# Designing a minibinder against a Chitinophaga sigma factor

The target was a sigma-70 family RNA polymerase sigma factor from Chitinophaga, or possibly one domain of it.

Target sequence: MNNHVRENESAILLSRVALGDEQAFTALFDQWHTFLATHIFRITASRQLAEEVVQDVFLKIWHNRATLTEITHIRAYLLTMSKNHALNALQKKVREYRQWEQWAREHTMVADQPDPSASMYSLIDDAIDKLSPRQKEIWLLHRHQRMTYQEIAAHLGIGRETVKTHLESAVRAISRHVRLQLAITTAAICMLQ

Starting minibinder: MSKSLKKMAVKVYKEIMKDQKEYNGDSLSDEEFKEYRKIFKKLFKAALKNEKAAKIFLIDYLI

Predicted complex (target, then binder):
Amino acid sequence: MNNHVRENESAILLSRVALGDEQAFTALFDQWHTFLATHIFRITASRQLAEEVVQDVFLKIWHNRATLTEITHIRAYLLTMSKNHALNALQKKVREYRQWEQWAREHTMVADQPDPSASMYSLIDDAIDKLSPRQKEIWLLHRHQRMTYQEIAAHLGIGRETVKTHLESAVRAISRHVRLQLAITTAAICMLQ
Amino acid sequence: MSKSLKKMAVKVYKEIMKDQKEYNGDSLSDEEFKEYRKIFKKLFKAALKNEKAAKIFLIDYLI
């Protein structure tokens, strides 16, 4: 019955969103976000991609809001859009990895590095240590203690959206740091020719 | 490419494929599920082509 109640509430919200009601749009996003993100995470195996897909889906819904009154089955509609965006995101990743292959072939032979798995964990640990204390605390609660956003929010006495913002920032900062360090290491190896 | 890095990437890939098999009963048709697994397999194969791609794959899916 939770799914049935969600469908009924969404129908009311869709009518309001179609008329440009921003509060209804926020309510619709809040109602469906976790469901969609969880589902897309299971498809893409990446929380970052899942969050990007859900955001892209809701931006498209807002942009095309005039057509929302034609939707009869919102759950199926959101899942179909999310699947299509997830597929595109995965295909984009394939292209990105193939661009790295082409670049590596054209520019240098990559010299052997120290054990890459040990180096990778060290880079990640270093990046985590560079997070702000609040970001690091929230990231560790989520990843090491396996707490949900809501559990972290309750534990720290802050809003769920604040937890989400900190986690997204932390993942972005960790990814940027590691990617930058890999680029510097690659450049240094090339200089040893 | 480092054997250690490749082994870690293979381990991560196997866990992902196991999780996908467990999850997708009522959300994807059999055809949609096959399509996503096929593309993810392409992603993994592309990630193994060089060390930089493999490291990025691990960042994307280990964190």

All structures and binding effects described here were computed, not observed in experiments.

## The patch around the target's Leu87

The first design put valine in place of both Ser27, in a binder loop, and Ile39, in the binder's second helix. The starting binder had no reliable pose, so neither old residue had known contacts. The pair was predicted to be advantageous and was kept. Val27 lay against the target's His39 and Leu79, and Val39 against its Leu87, Leu90 and Gln91. Small nonpolar side chains plausibly suited these leucine-bearing surfaces, though either change could have driven the gain.

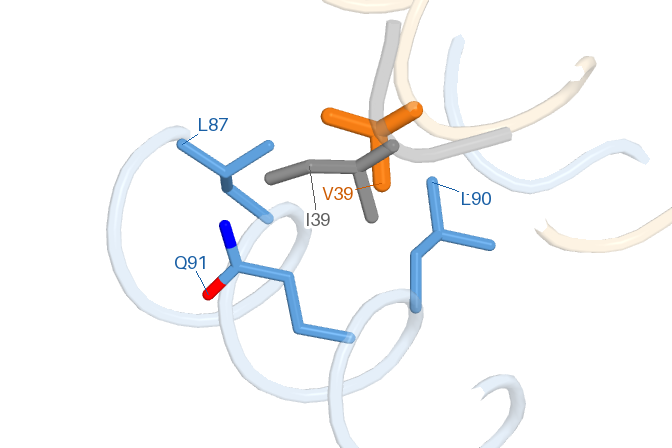
Valine in place of binder Ile39 near the target's Leu87, Leu90 and Gln91, with the old side chain gray, the new one orange and target residues blue. In every panel, a dashed line is a polar contact in that particular model; only those that persist from model to model count as bonds in the text.

## The face bearing the target's Tyr97

Next came asparagine in place of Tyr23 and arginine in place of Leu43. Tyr23, in the first helix, had touched the target's Arg42, while Leu43, in the second, had rested on its Lys93, Val94 and Tyr97. Predicted affinity fell, and the pair was dropped. The binder no longer settled into a credible position. Asparagine offered less surface than an aromatic ring, and arginine brought positive charge toward the target's lysine, so either may have hurt.

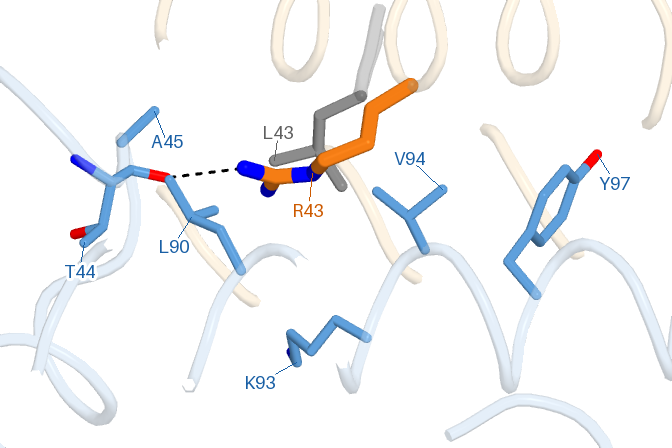
Arginine in place of binder Leu43, with the target's Leu90, Lys93, Val94 and Tyr97.

The third design had leucine in place of Ala47 and isoleucine in place of Phe57. Both old residues had contacted the target's Tyr97, and Phe57, in the third helix, had also hydrogen-bonded to it through its backbone. This was computed to be strongly unfavorable and was not kept. With no dependable pose to inspect, the cause was uncertain: leucine may have crowded a small space, or isoleucine may have been a poor substitute for a flat ring.

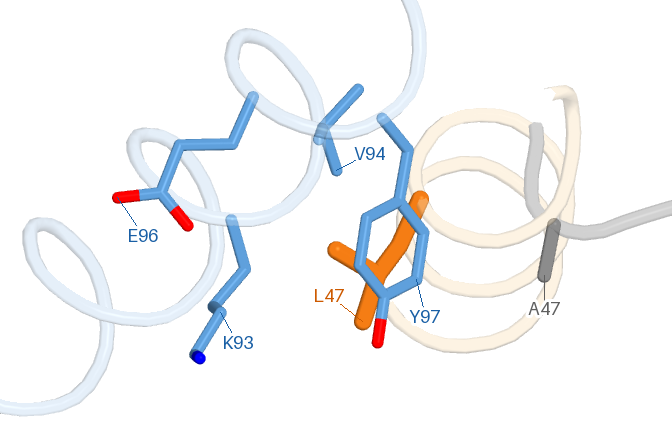
Leucine in place of binder Ala47, overlaid on the earlier pose near the target's Lys93, Val94, Glu96 and Tyr97.

Proline in place of Leu43 was then paired with asparagine in place of Lys49. The leucine had covered the target's Lys93, Val94 and Tyr97, and the lysine had reached its Glu101. Predicted affinity dropped sharply, so both were discarded. Again no trustworthy pose emerged. Proline lacks the backbone hydrogen that a helix needs and may have distorted the second helix, while asparagine removed a charge complementary to the target's glutamate.

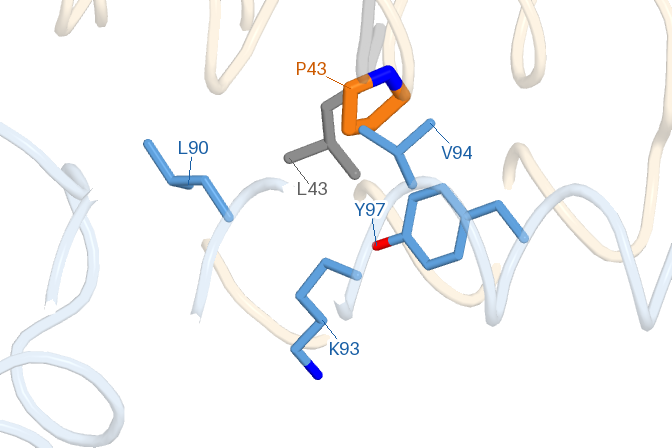
Proline in place of binder Leu43, overlaid on the earlier pose beside the target's Leu90, Lys93, Val94 and Tyr97.

## Along the binder's third helix

The fifth design carried isoleucine in place of Lys55 and phenylalanine in place of Tyr61. Lys55 had lain along the target's Pro116, Met120 and Leu182. Tyr61 had touched its Ala45 and Ser46 and hydrogen-bonded to the backbone of its Thr44. The modelled interface improved, making this the best design so far.

The pose shifted. Ile55 contacted the target's Met120, and Phe61 gave up the hydrogen bond but added the target's Leu90 to its packing partners. The binder's Tyr36 and Phe40 also reached that leucine, with Phe40 touching the target's Thr44 too, while the binder's N-terminus lost contacts with the target's Asp115 and Pro116. Both changes removed polar groups from largely nonpolar surroundings, which probably outweighed those losses.

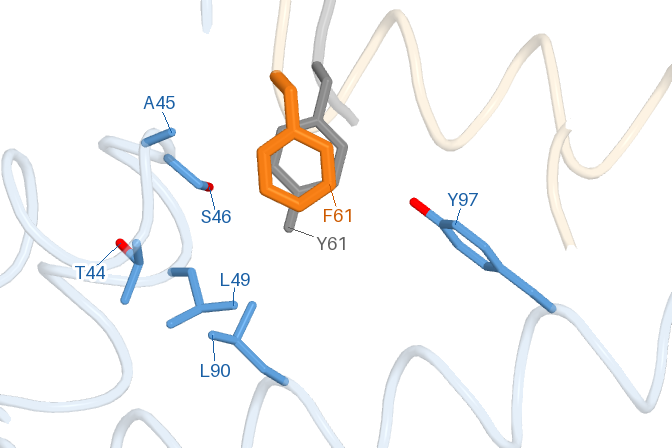
Phenylalanine in place of binder Tyr61, with the target's Thr44, Ala45, Ser46, Leu90 and Tyr97.

Three neighbors in this helix changed next: proline in place of Glu51, phenylalanine in place of Lys52 and leucine in place of Ala53. Glu51 had made no lasting contact, Lys52 had touched the target's Trp100, Trp103 and Leu182, and Ala53 had met only its Tyr97. Predicted affinity rose, and all three were carried forward.

Leu53 spanned the target's Tyr97, Trp100 and Glu101, whereas Pro51 and Phe52 had no persistent partners and the binder's Lys49 lost its packing against Glu101. Leucine's broader coverage of two aromatic rings was a plausible explanation, but it was never tested alone.

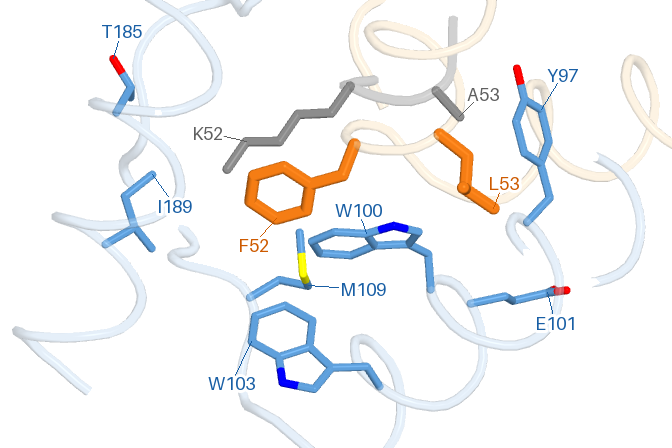
Phenylalanine in place of binder Lys52 and leucine in place of Ala53, near the target's Tyr97, Trp100, Glu101 and Trp103.

## Around the target's Lys93

The seventh design put valine in place of Met8, a first-helix residue without a regular target partner, and isoleucine in place of Leu43, which sat on the target's Lys93, Val94 and Tyr97. These changes were predicted to be severely damaging and were set aside.

Ile43 kept the same three partners, Val8 still had none, and Pro51 gained the target's Pro116. Farther away, binder Tyr23 lost its hydrogen bond to the target's His39 and its packing on the target's Ile43, and binder Glu32 lost its packing on the target's Lys83. The local contacts did not explain so large a drop. Both new residues branch close to the backbone and suit helices less well, which may have unsettled the binder.

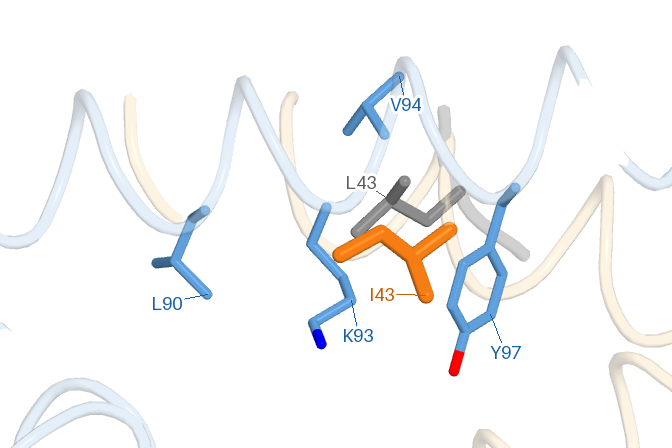
Isoleucine in place of binder Leu43, against the target's Leu90, Lys93, Val94 and Tyr97.

Another design combined histidine in place of Tyr36, leucine in place of Phe52 and tyrosine in place of Asp60. Tyr36, in the second helix, had covered the target's Ile43, Leu87 and Leu90 and hydrogen-bonded to the backbone of its Lys83. Phe52 had no stable contact. Asp60, in the third helix, had formed salt bridges with the target's Lys93 and Arg179 and a hydrogen bond with its Tyr97.

The modelled interface deteriorated badly, and none of the three was retained. No convincing pose remained. Tyrosine could not supply the charge for those salt bridges, and histidine was smaller and more polar than the ring it replaced, so there were at least two possible causes.

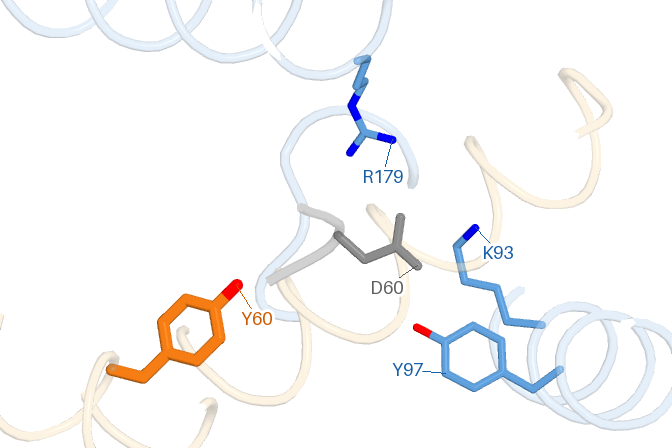
Tyrosine in place of binder Asp60, overlaid on the earlier pose with the target's Lys93, Tyr97 and Arg179.

## The two ends of the binder

The ninth design had valine in place of Ser4 and phenylalanine in place of Ile63, both in terminal loops. Ser4 had no consistent partner, and Ile63 had touched the target's Ser175. Predicted affinity decreased, so the best design so far stood. Neither new residue held a contact. The ring may have been too bulky for the isoleucine's site, and valine apparently added nonpolar surface without finding anything to cover.

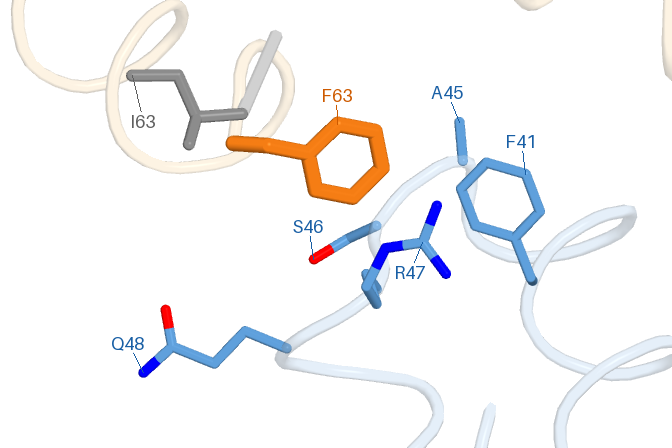
Phenylalanine in place of binder Ile63 near the target's Phe41, Ala45, Ser46, Arg47 and Gln48, with the old binder overlaid on the new pose.

## The binder's aromatic contacts and their neighbors

Glycine in place of Tyr23, tyrosine in place of Lys42 and methionine in place of Phe57 came together. Tyr23 had packed against the target's His39, Arg42 and Ile43, hydrogen-bonding to the histidine. Lys42, in the second helix, had touched the target's Val94, close to the like charge of its Arg98. Phe57 had made its packing contact and backbone hydrogen bond with the target's Tyr97.

The trio was computed to be highly unfavorable and was dropped. The model could no longer place the binder reliably. Tyr23 and Phe57 had now each been replaced twice, always with loss of the pose. That suggested their rings mattered, although other changes accompanied every replacement.

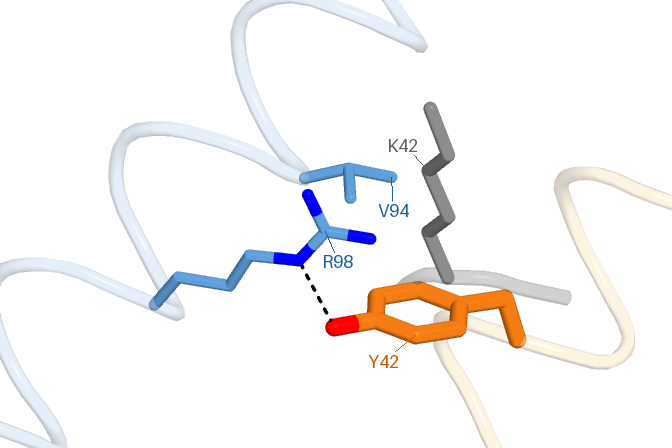
Tyrosine in place of binder Lys42, beside the target's Val94 and Arg98.

The eleventh design used glutamine in place of Glu35 and threonine in place of Ile56. Glu35, in the second helix, had leaned on the target's Leu87, and Ile56, in the third, on its Tyr97 and Trp100. Predicted affinity increased, and this became the best design so far.

Gln35 stayed on Leu87, Thr56 kept only Tyr97, and the backbone of binder Leu62 gained a hydrogen bond to the target's Arg143. A neutral amide may have sat more comfortably beside leucine than a charge did, or the smaller threonine may have let the third helix settle.

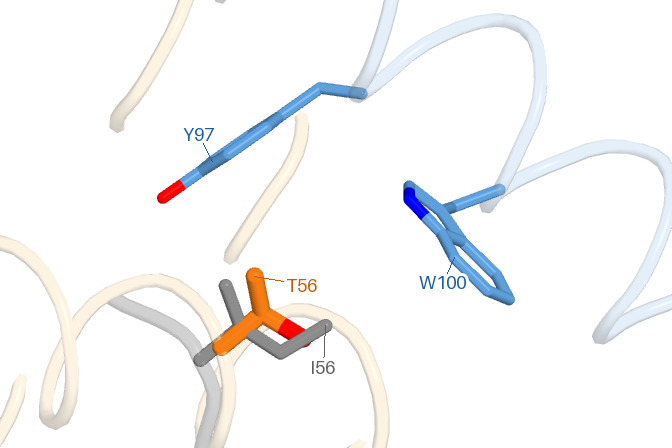
Threonine in place of binder Ile56, with the target's Tyr97 and Trp100.

## Near the target's Arg98 and Ile174

Glutamate in place of Lys42 was then combined with leucine in place of Ile63. Lys42 had contacted the target's Val94, and Ile63 now rested on its Ile174, Ser175 and Val178. The pair was predicted to be damaging and was not adopted.

Both positions kept their partners, and Glu42 added a salt bridge to the target's Arg98. Binder Tyr36 and Asp60 also gained contacts, with the target's Ala86 and Ser46 respectively. However, binder Asp19 lost its packing and salt bridge with the target's Arg42, and binder Gln20 lost its packing on the target's Ile43. The gains seemed to come at the expense of the first helix.

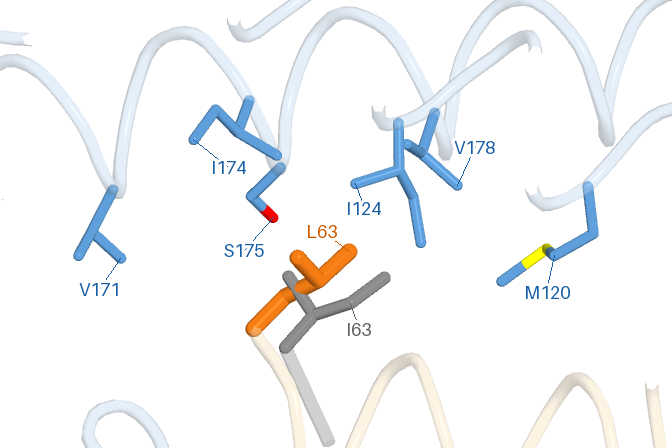
Leucine in place of binder Ile63, near the target's Ile124, Val171, Ile174, Ser175 and Val178.

The thirteenth design put glutamate in place of both Ser4, which had only grazed the target's Ser117, and Ala46, a second-helix residue on its Tyr97. The changes were predicted to be tolerated, with no clear gain, and were not carried forward. Glu4 touched the target's Tyr121, and Glu46 kept Tyr97 while forming a salt bridge with the target's Arg98. Binder Asp19 lost its packing on the target's Arg42. Surface salt bridges compete with water, which may explain why this one added so little.

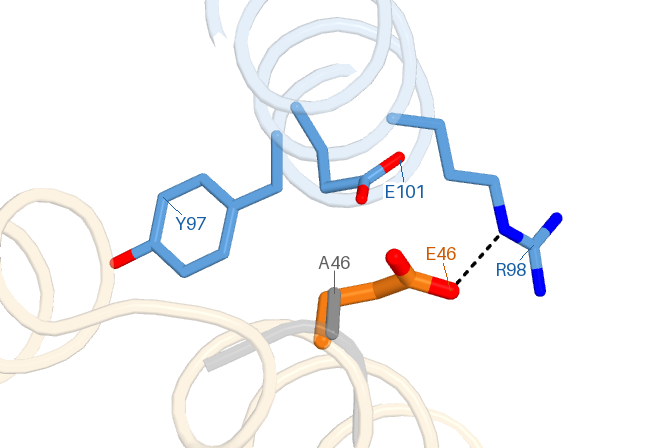
Glutamate in place of binder Ala46, with the target's Tyr97, Arg98 and Glu101.

Glutamate was also tried in place of both Lys42 and Ala46, which had touched the target's Val94 and Tyr97 respectively. Predicted affinity fell, leaving the best design so far unchanged.

Both glutamates formed salt bridges with the target's Arg98, although Glu46 also lay near the like charge of its Glu101. Binder Tyr36 gained the target's Ala86, and Phe52 gained its Met120 and Leu182. Yet binder Asp19 and Gln20 lost the same contacts as in the other Glu42 design. That recurrence suggested that pulling position 42 toward Arg98 loosened the first helix's hold.

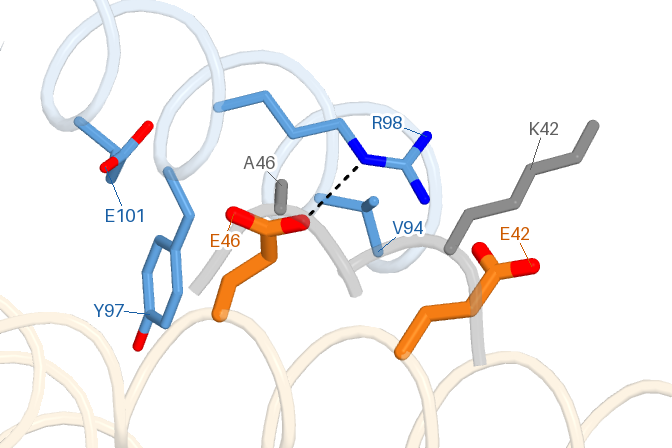
Glutamate in place of binder Lys42 and Ala46, with the target's Val94, Tyr97, Arg98 and Glu101.

The fifteenth design paired glutamate in place of Ser4 with leucine in place of Ile63. The serine had brushed the target's Ser117, and the isoleucine had lain on its Ile174, Ser175 and Val178. Predicted affinity stayed about level, and neither change was kept.

Glu4 found no lasting partner. Leu63 packed on the target's Trp139 and Ile174 and hydrogen-bonded through its backbone to the target's Arg143, while binder Ile59 lost the target's Leu182. These exchanges apparently balanced. Since Leu63 and Glu46 had each been tolerated alongside Glu4, Glu42 was the likeliest liability in both designs that contained it.

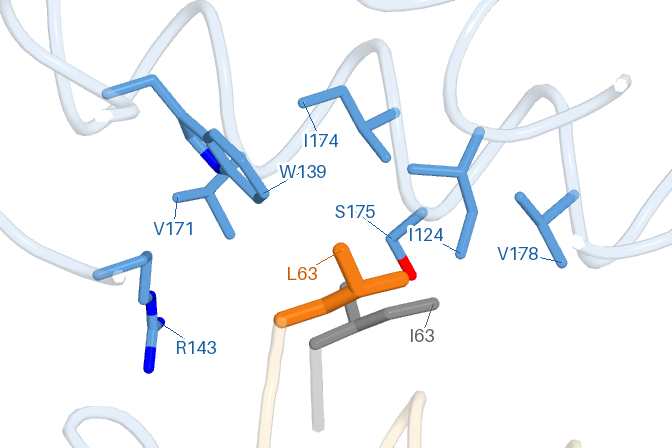
Leucine in place of binder Ile63, among the target's Trp139, Arg143, Ile174, Ser175 and Val178.

## The interface as a whole

The eleventh design was the best overall. It carried Val27, Gln35, Val39, Pro51, Phe52, Leu53, Ile55, Thr56 and Phe61. Its predicted binding was far better than that of the starting binder, and its interface was modelled with confidence.

Final minibinder: MSKSLKKMAVKVYKEIMKDQKEYNGDVLSDEEFKQYRKVFKKLFKAALKNPFLAITFLIDFLI

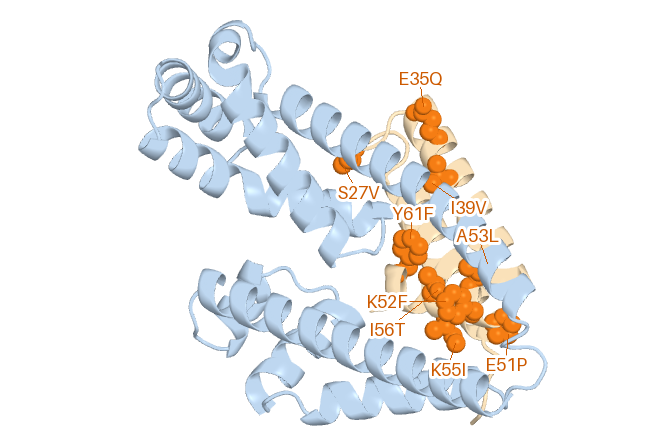
The final complex, with the target pale blue, the binder pale orange and side chains that differ from the start shown as orange spheres.

The predictions favored a nonpolar core on the target's Leu87 and Leu90, supplied by the binder's Tyr36, Val39, Phe40 and Phe61. Around the target's Tyr97, they favored leucine at binder positions 43 and 53, a ring at 57 and small residues at 47 and 56. Aliphatic side chains suited position 55, on the target's Met120, and position 63, near its Ile174. Most of these preferences rested on changes made in groups.

The favored polar contacts were binder Asp60 with the target's Lys93 and Tyr97, binder Tyr23 with the target's His39, and acidic residues at binder positions 19, 22 and 32 with the target's Arg42 and Lys83. The predictions argued against replacing Tyr23, Tyr36, Leu43, Phe57 or Asp60, and against a bulky ring at position 63. They also gave no reward for extra salt bridges to the target's Arg98, and favored keeping lysine over glutamate at binder position 42.